Substitutions in a minibinder against a dATP/dGTP diphosphohydrolase N-terminal domain-containing protein

Target sequence, which may be one domain of the protein: MKPDYAKAIDATTQEVVDATLMWPNPANSAHEAYAVLAEEVDELWDHVKTNQKRRDVGAMYKEAIQVAAMAIRFAAEVANEERGRR

Starting binder, 71 residues: SPANNEPVPEPDRERFHRLLNRYRHAKVAGDTGAAARLEDELVPLLARLIHVTPDTARFMVRNQGNLPPKQ

Modelled complex:
Amino acid sequence: MKPDYAKAIDATTQEVVDATLMWPNPANSAHEAYAVLAEEVDELWDHVKTNQKRRDVGAMYKEAIQVAAMAIRFAAEVANEERGRR
Amino acid sequence: SPANNEPVPEPDRERFHRLLNRYRHAKVAGDTGAAARLEDELVPLLARLIHVTPDTARFMVRNQGNLPPKQ
């Protein structure tokens, strides 16, 4: 099966909206936003380190989308050049 | 997620997703009147729920409207 970048991009934009509905207040600091992102990366790593035959590929996909969405939220909420101090 | 950041209430999240799915169906069906009415409902709802300007909310709603509806 060939890579499906459009599907992953679409899933990411949906997750940005869904995550922001779950956490509508922007992150208070870069440290806070980084911690959120790092948690998702750690969860992705748990799938990566699981034996390939036992790995839940659907859950790994979903976790990768969470990482992408949280990185976008980091950029929008704290790494915004118009803010500077969040 | 931050401990002091309460989710948008579930009824509001469910209403947003229901309206969004109807919006996607209207767009796929070519029903521009229904799509316009649904967009006008979705934009102020999203702007209120996630604290963005109406212009930002309209961008996000239109972006989400280009995705296929759930069956």

The site comprised a target helix, polar around D10, T13 and Q14 and more hydrophobic around V17, L21 and M22, together with the following W23 to N25 loop and nearby E32. The starting binder met that helix with its three helices and adjoining loops, and laid its N-terminal loop along the target's loop. All structures and changes in binding described here were computed, with none measured experimentally.

Step 1 introduced N21R in binder helix 1 and V52I in a loop. This form was predicted to grip the target far more tightly and became the running best. Neither position touched the target steadily, before or after. Elsewhere, binder R24 gained a hydrogen bond to target Q14, and binder L46 and M60 settled against target V17 and T13, while binder S1 and H51 lost their contacts. The effect may have been indirect, and neither substitution could be credited alone.

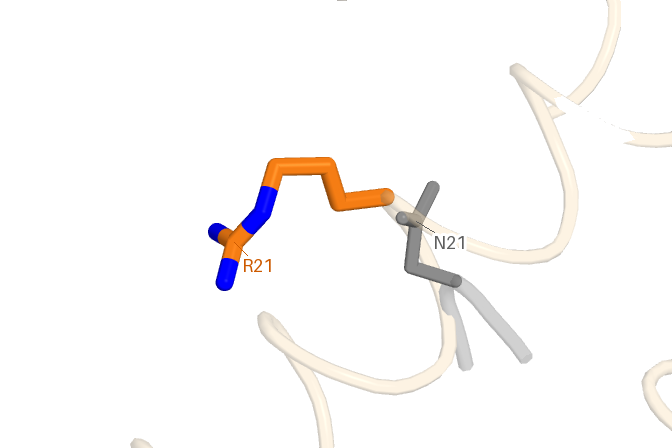
N21R, with the old side chain gray and the new one orange; target residues, blue in close-ups, are too distant to appear here. These views use one predicted model apiece and draw its polar contacts as dashes; the text counts only contacts that most of the models share.

Step 2 added N63R in helix 3 and K70D in the C-terminal tail. Predicted affinity rose, and both were carried forward. Binder N63 had hydrogen-bonded to target T13; arginine kept the packing against target D10 and T13 but traded that bond for a salt bridge to D10. Position 70 made no steady contact either way, so charge pairing was the likelier cause, though it was not isolated.

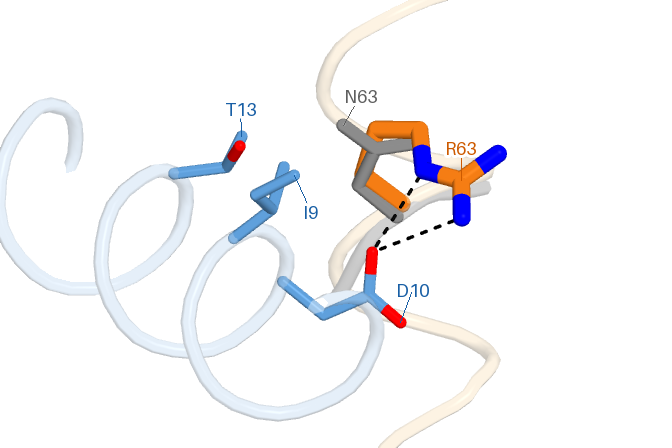
N63R beside target I9, D10 and T13.

Step 3 examined N4G in the N-terminal loop with R63E in helix 3, and the result was a predicted loss relative to the running best. Glycine preserved the backbone hydrogen bond to target N25. Glutamate replaced the salt bridge with a negative charge close to target D10, making repulsion a plausible explanation. Binder P2 also lost contact with target E32.

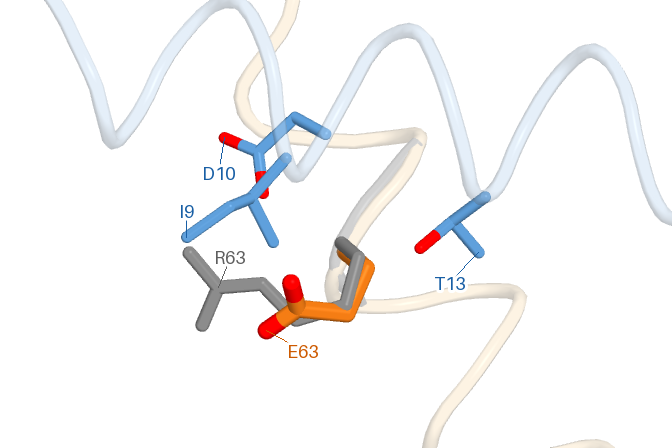
R63E beside target I9, D10 and T13.

As for step 4, I50L in helix 2 with L67V in the tail, the binder was predicted to bind far more loosely. Binder I50 had rested against target T20 and L21, and binder L67 against target D10, A11 and Q14. The variant could not be placed reliably, so its contacts offered no explanation. Both substitutions kept hydrophobic character, suggesting that shape or reach mattered.

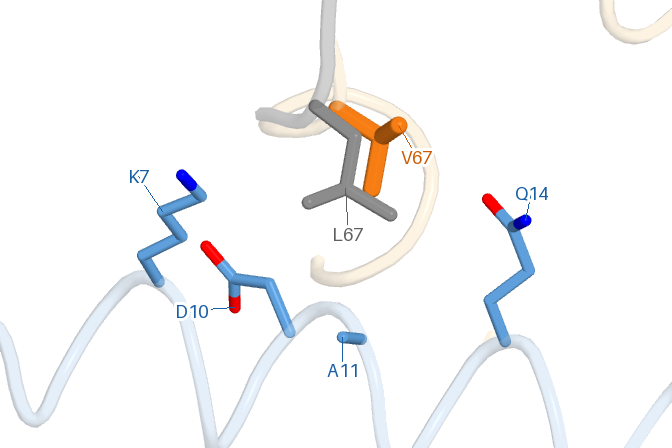
L67V with target K7, D10, A11 and Q14.

Step 5 paired V8I in the N-terminal loop with R24Q in helix 1. This form was expected to grip about as tightly as the running best and was not kept. Isoleucine retained valine's backbone hydrogen bond with target L21 and its packing against target L21 and P24. Glutamine, like arginine, hydrogen-bonded to target Q14, so each replacement apparently did its predecessor's job.

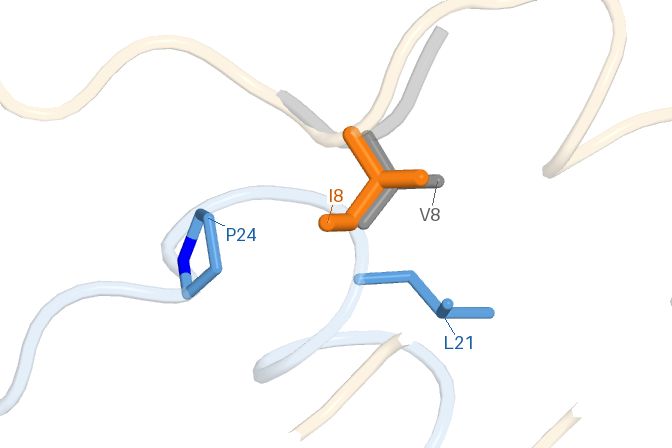
V8I with target L21 and P24.

With F16Y in helix 1 and R63M in helix 3 introduced at step 6, predicted affinity held roughly steady, and the running best stayed. Tyrosine kept contact with target V17 but lost L21; methionine kept target T13 but gave up D10. The salt bridge therefore seemed dispensable in this pairing, although the contacts did not show what made up for it.

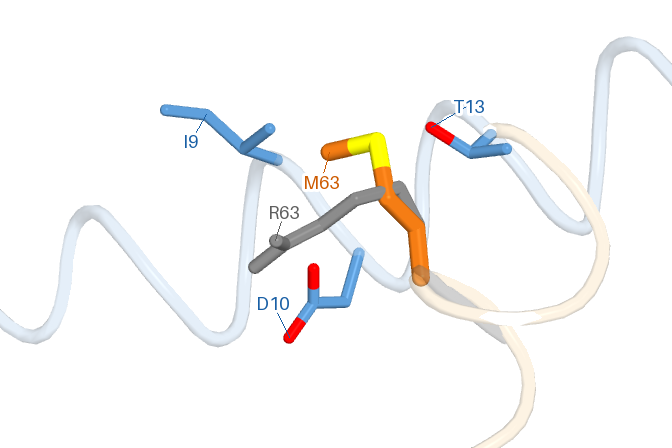
R63M beside target I9, D10 and T13.

Step 7 tested R24Q in helix 1 with M60S in helix 3 and gave a large predicted loss. Binder M60 had lain against target T13 and V17, which the short, polar serine scarcely reached, and glutamine now only grazed target Q14. Since R24Q had been tolerated in step 5, the loss of nonpolar packing at position 60 was the stronger suspect.

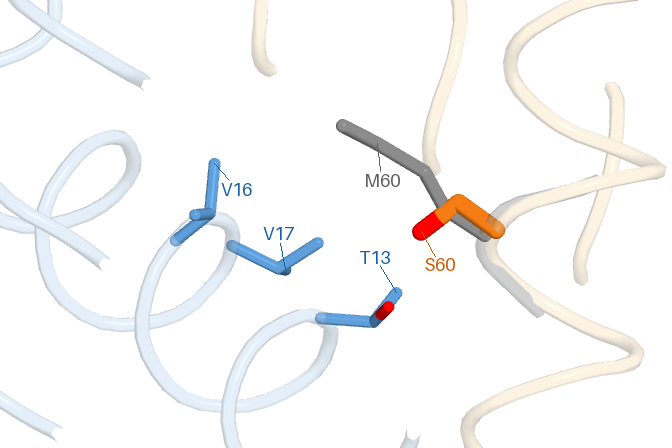
M60S with target T13, V16 and V17.

For step 8, L46M and I50V, both in helix 2, the prediction was much looser binding. Methionine touched target V17 as leucine had. Valine, a carbon smaller than isoleucine, still met target T20 but no longer reached L21. Poorer coverage of that hydrophobic side chain may have been costly, though the more flexible methionine could also have contributed.

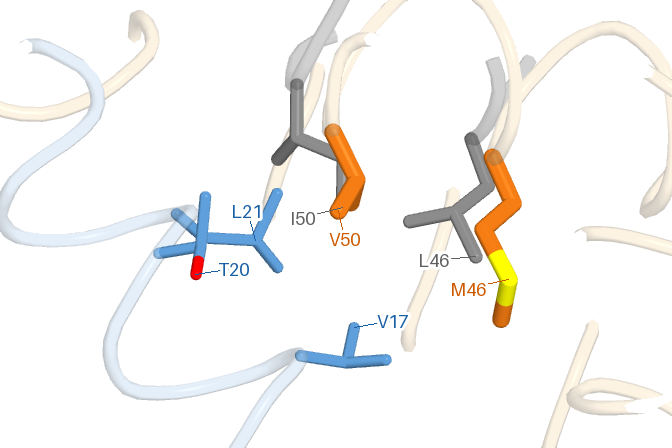
I50V and L46M with target V17, T20 and L21.

Step 9 made M60L and R63N in helix 3, a form predicted to grip far less tightly. Leucine kept target V17 but lost T13, while asparagine replaced the salt bridge with hydrogen bonds to target D10 and T13. Binder Q64 and L67 also stopped packing against target T13 and A11, respectively. Together the substitutions seemed to loosen this end of the interface.

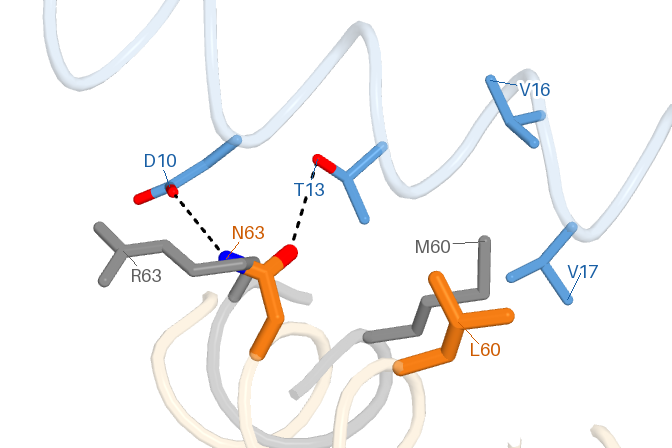
R63N and M60L with target D10, T13, V16 and V17.

With R13D in helix 1 and P68A in the tail at step 10, computed affinity fell sharply. Binder R13 had leaned on target L21 and M22, whereas binder P68 had no lasting contact. No dependable model of the new complex emerged. Aspartate lacks arginine's long aliphatic stem and would probably suit those nonpolar neighbours poorly, but its effect was not separated from that of P68A.

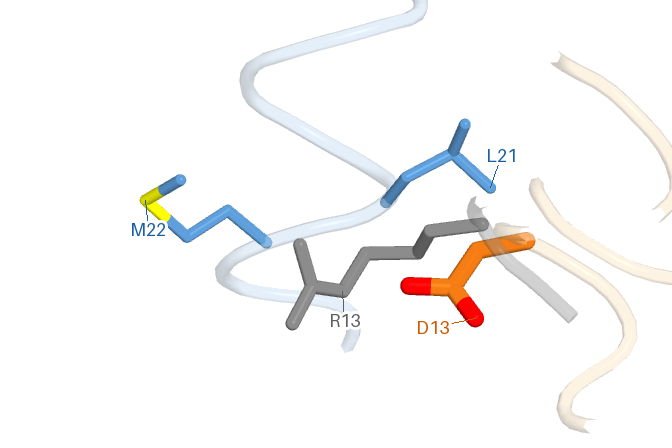
R13D with target L21 and M22.

Step 11 examined P7F in the N-terminal loop with R24T in helix 1, and predicted binding dropped far below the running best. Position 7 switched from target M22 to W23, and the short threonine lost the hydrogen bond to target Q14. Binder P2, N4 and N5 also shed contacts, suggesting that replacing the rigid proline with a bulky ring had displaced the loop.

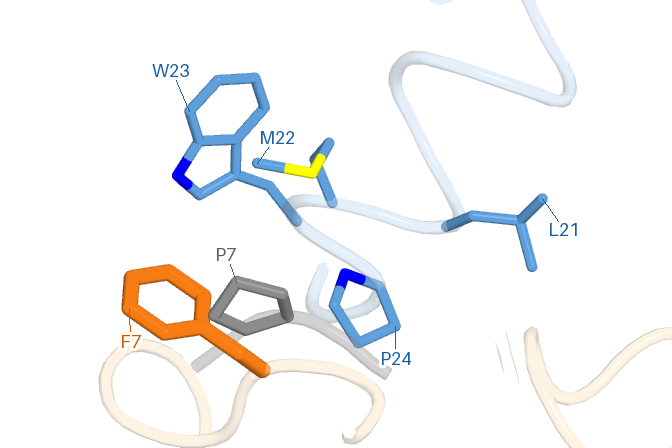
P7F with target L21, M22, W23 and P24.

In the case of step 12, N4V in the N-terminal loop with R63M in helix 3, modelled binding was much looser. Valine lost the backbone hydrogen bond to target N25, methionine again met only target T13, and binder P2 left target E32. R63M had been tolerated alongside F16Y, which pointed toward the branched valine distorting the loop, unless F16Y had masked a cost of methionine.

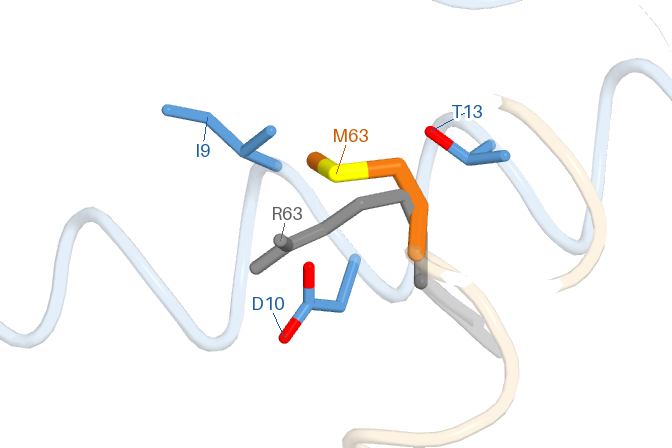
R63M with target I9, D10 and T13.

Step 13 placed N5T and P7V in the N-terminal loop, and this form was predicted to hold the target far less tightly. Binder N5 had nestled against target W23 and N25 and hydrogen-bonded to the N25 backbone; threonine maintained none of this. Valine still touched target M22, while binder P2 lost target E32. Losing the asparagine contacts was a plausible cause, as was losing proline's stiffness.

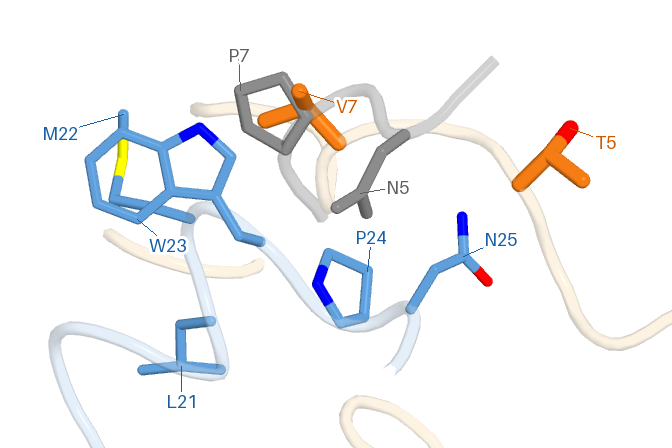
P7V and N5T with target residues L21 through N25.

With R63I in helix 3 and L67K in the tail at step 14, predicted affinity fell steeply. The substitutions removed the arginine paired with target D10 and the leucine lying across target D10, A11 and Q14. The variant's position on the target was too uncertain to read new contacts, but a positive charge at 67 apparently did not compensate.

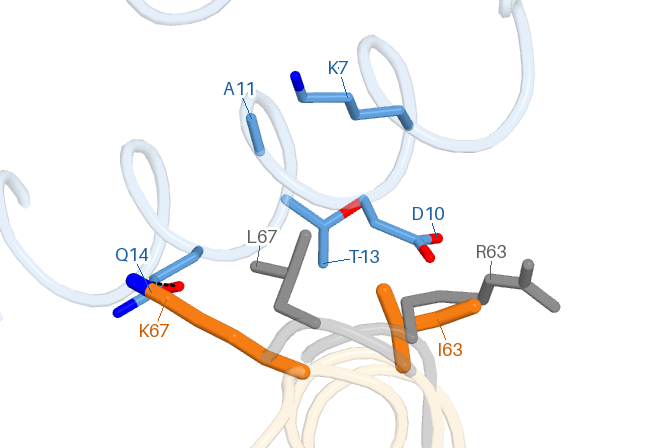
R63I and L67K with target K7, D10, A11, T13 and Q14.

Step 15 tested M60L and Q64M in helix 3, and the result was approximate parity in predicted binding, so neither was kept. This time leucine reached both target T13 and V17, and methionine covered target T13, Q14 and V17 as glutamine had, although binder P2 lost target E32. Position 64 seemed to need length more than an amide. The comparison also cast suspicion on R63N, or the combination, in step 9.

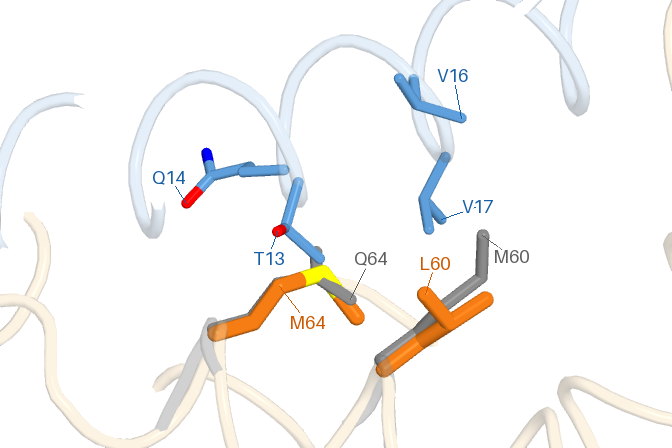
Q64M and M60L with target T13, Q14, V16 and V17.

As for step 16, E6V and P7W in the N-terminal loop, the binder was expected to bind far more loosely. Binder E6 had only brushed target M22 and P24, while binder P7 sat against M22. No trustworthy bound arrangement was found. The result fitted a preference for proline at position 7, though every replacement there had come with another substitution.

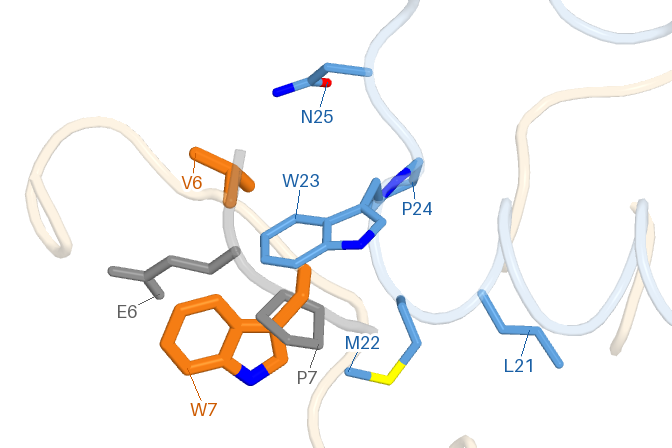
P7W and E6V with target residues L21 through N25.

Step 17 combined S1N at the N-terminus with M60V in helix 3, and the predicted grip was much weaker. Position 1 had no steady contact in either form. Valine kept target T13 but lost V17, as did binder L46, and binder R63 and P2 also lost packing. A new hydrogen bond from binder Q64 to the target D10 backbone did not offset this. Valine was probably too short to fill methionine's place.

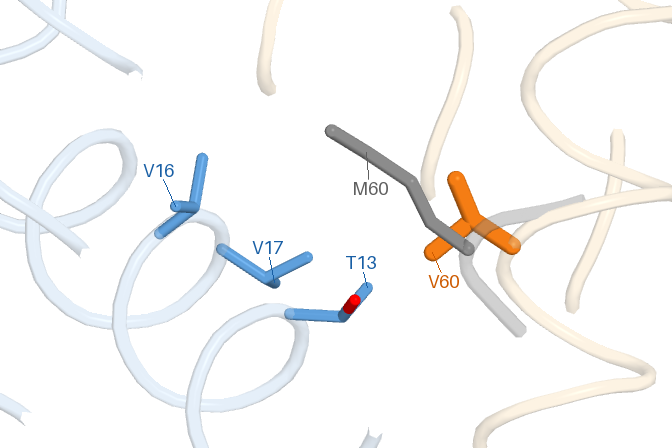
M60V with target T13, V16 and V17.

With V8M in the N-terminal loop and L49R in helix 2 at step 18, modelled affinity fell a long way. Both original residues had pressed against target L21, and binder V8 also shared a backbone hydrogen bond with it. The new contacts could not be established. Burying a charge in this hydrophobic cluster was a likely penalty, and the longer methionine may have crowded it.

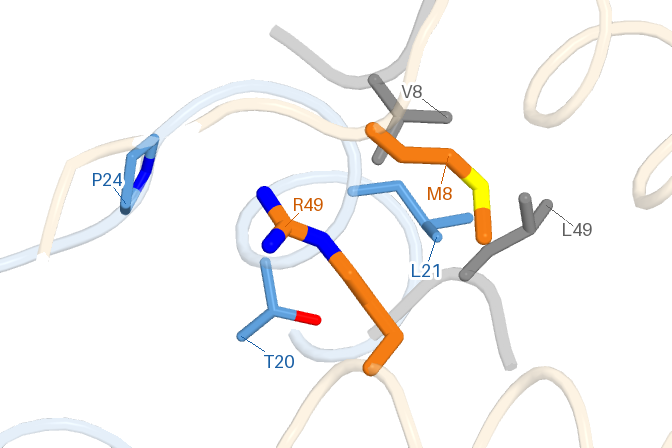
V8M and L49R with target T20, L21 and P24.

Step 19 examined L49A and I50L in helix 2, and the result was a large predicted loss against the running best. Both original side chains had helped enclose target L21, and the variant had no reliable placement. Alanine would remove packing volume and leucine would shift the branch point. I50L had also appeared in step 4, but was never tested alone.

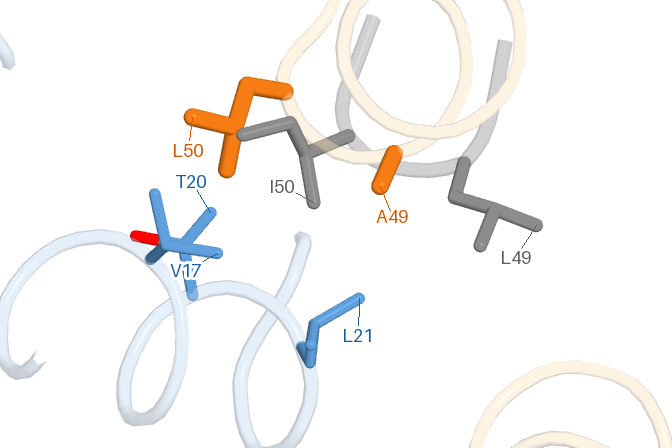
I50L and L49A, overlaid on the earlier design's pose, with target V17, T20 and L21.

The best design overall came from step 2 and carried N21R, V52I, N63R and K70D. It was predicted to bind far better than the start, with a confidently modelled interface.

Final binder: SPANNEPVPEPDRERFHRLLRRYRHAKVAGDTGAAARLEDELVPLLARLIHITPDTARFMVRRQGNLPPDQ

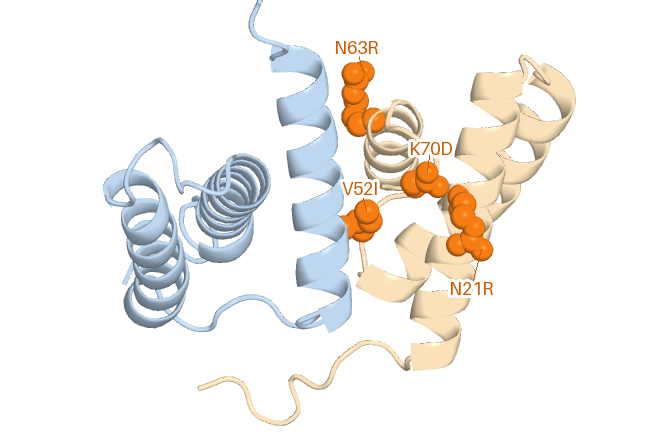
The whole final complex, with the target pale blue, the binder pale orange and side chains that differ from the start as orange spheres.

The predictions favored close hydrophobic coverage of target V17 and L21, supplied by binder V8, F16, L46, L49, I50 and M60 and by the long side chain of R13. Isoleucine at 8 and tyrosine at 16 were tolerated in the pairs tested. Position 50 did best as isoleucine, and position 60 as a sizeable nonpolar residue reaching both target T13 and V17. At the polar end, the favored binder had arginine at 63 facing target D10, a long hydrogen-bonding residue at 24 facing target Q14, glutamine or methionine at 64, and leucine at 67. Binder N4, N5 and P7 held the N-terminal loop along target M22 to N25, and binder R21 and I52 were favored as a pair despite making no steady contact.

With the caution that all substitutions came in pairs, the predictions argued against a negative charge beside target D10, aspartate at 13 or arginine at 49 beside target L21, smaller side chains at 49, 50 or 60, and changes that pulled the binder's N-terminal loop away from the target.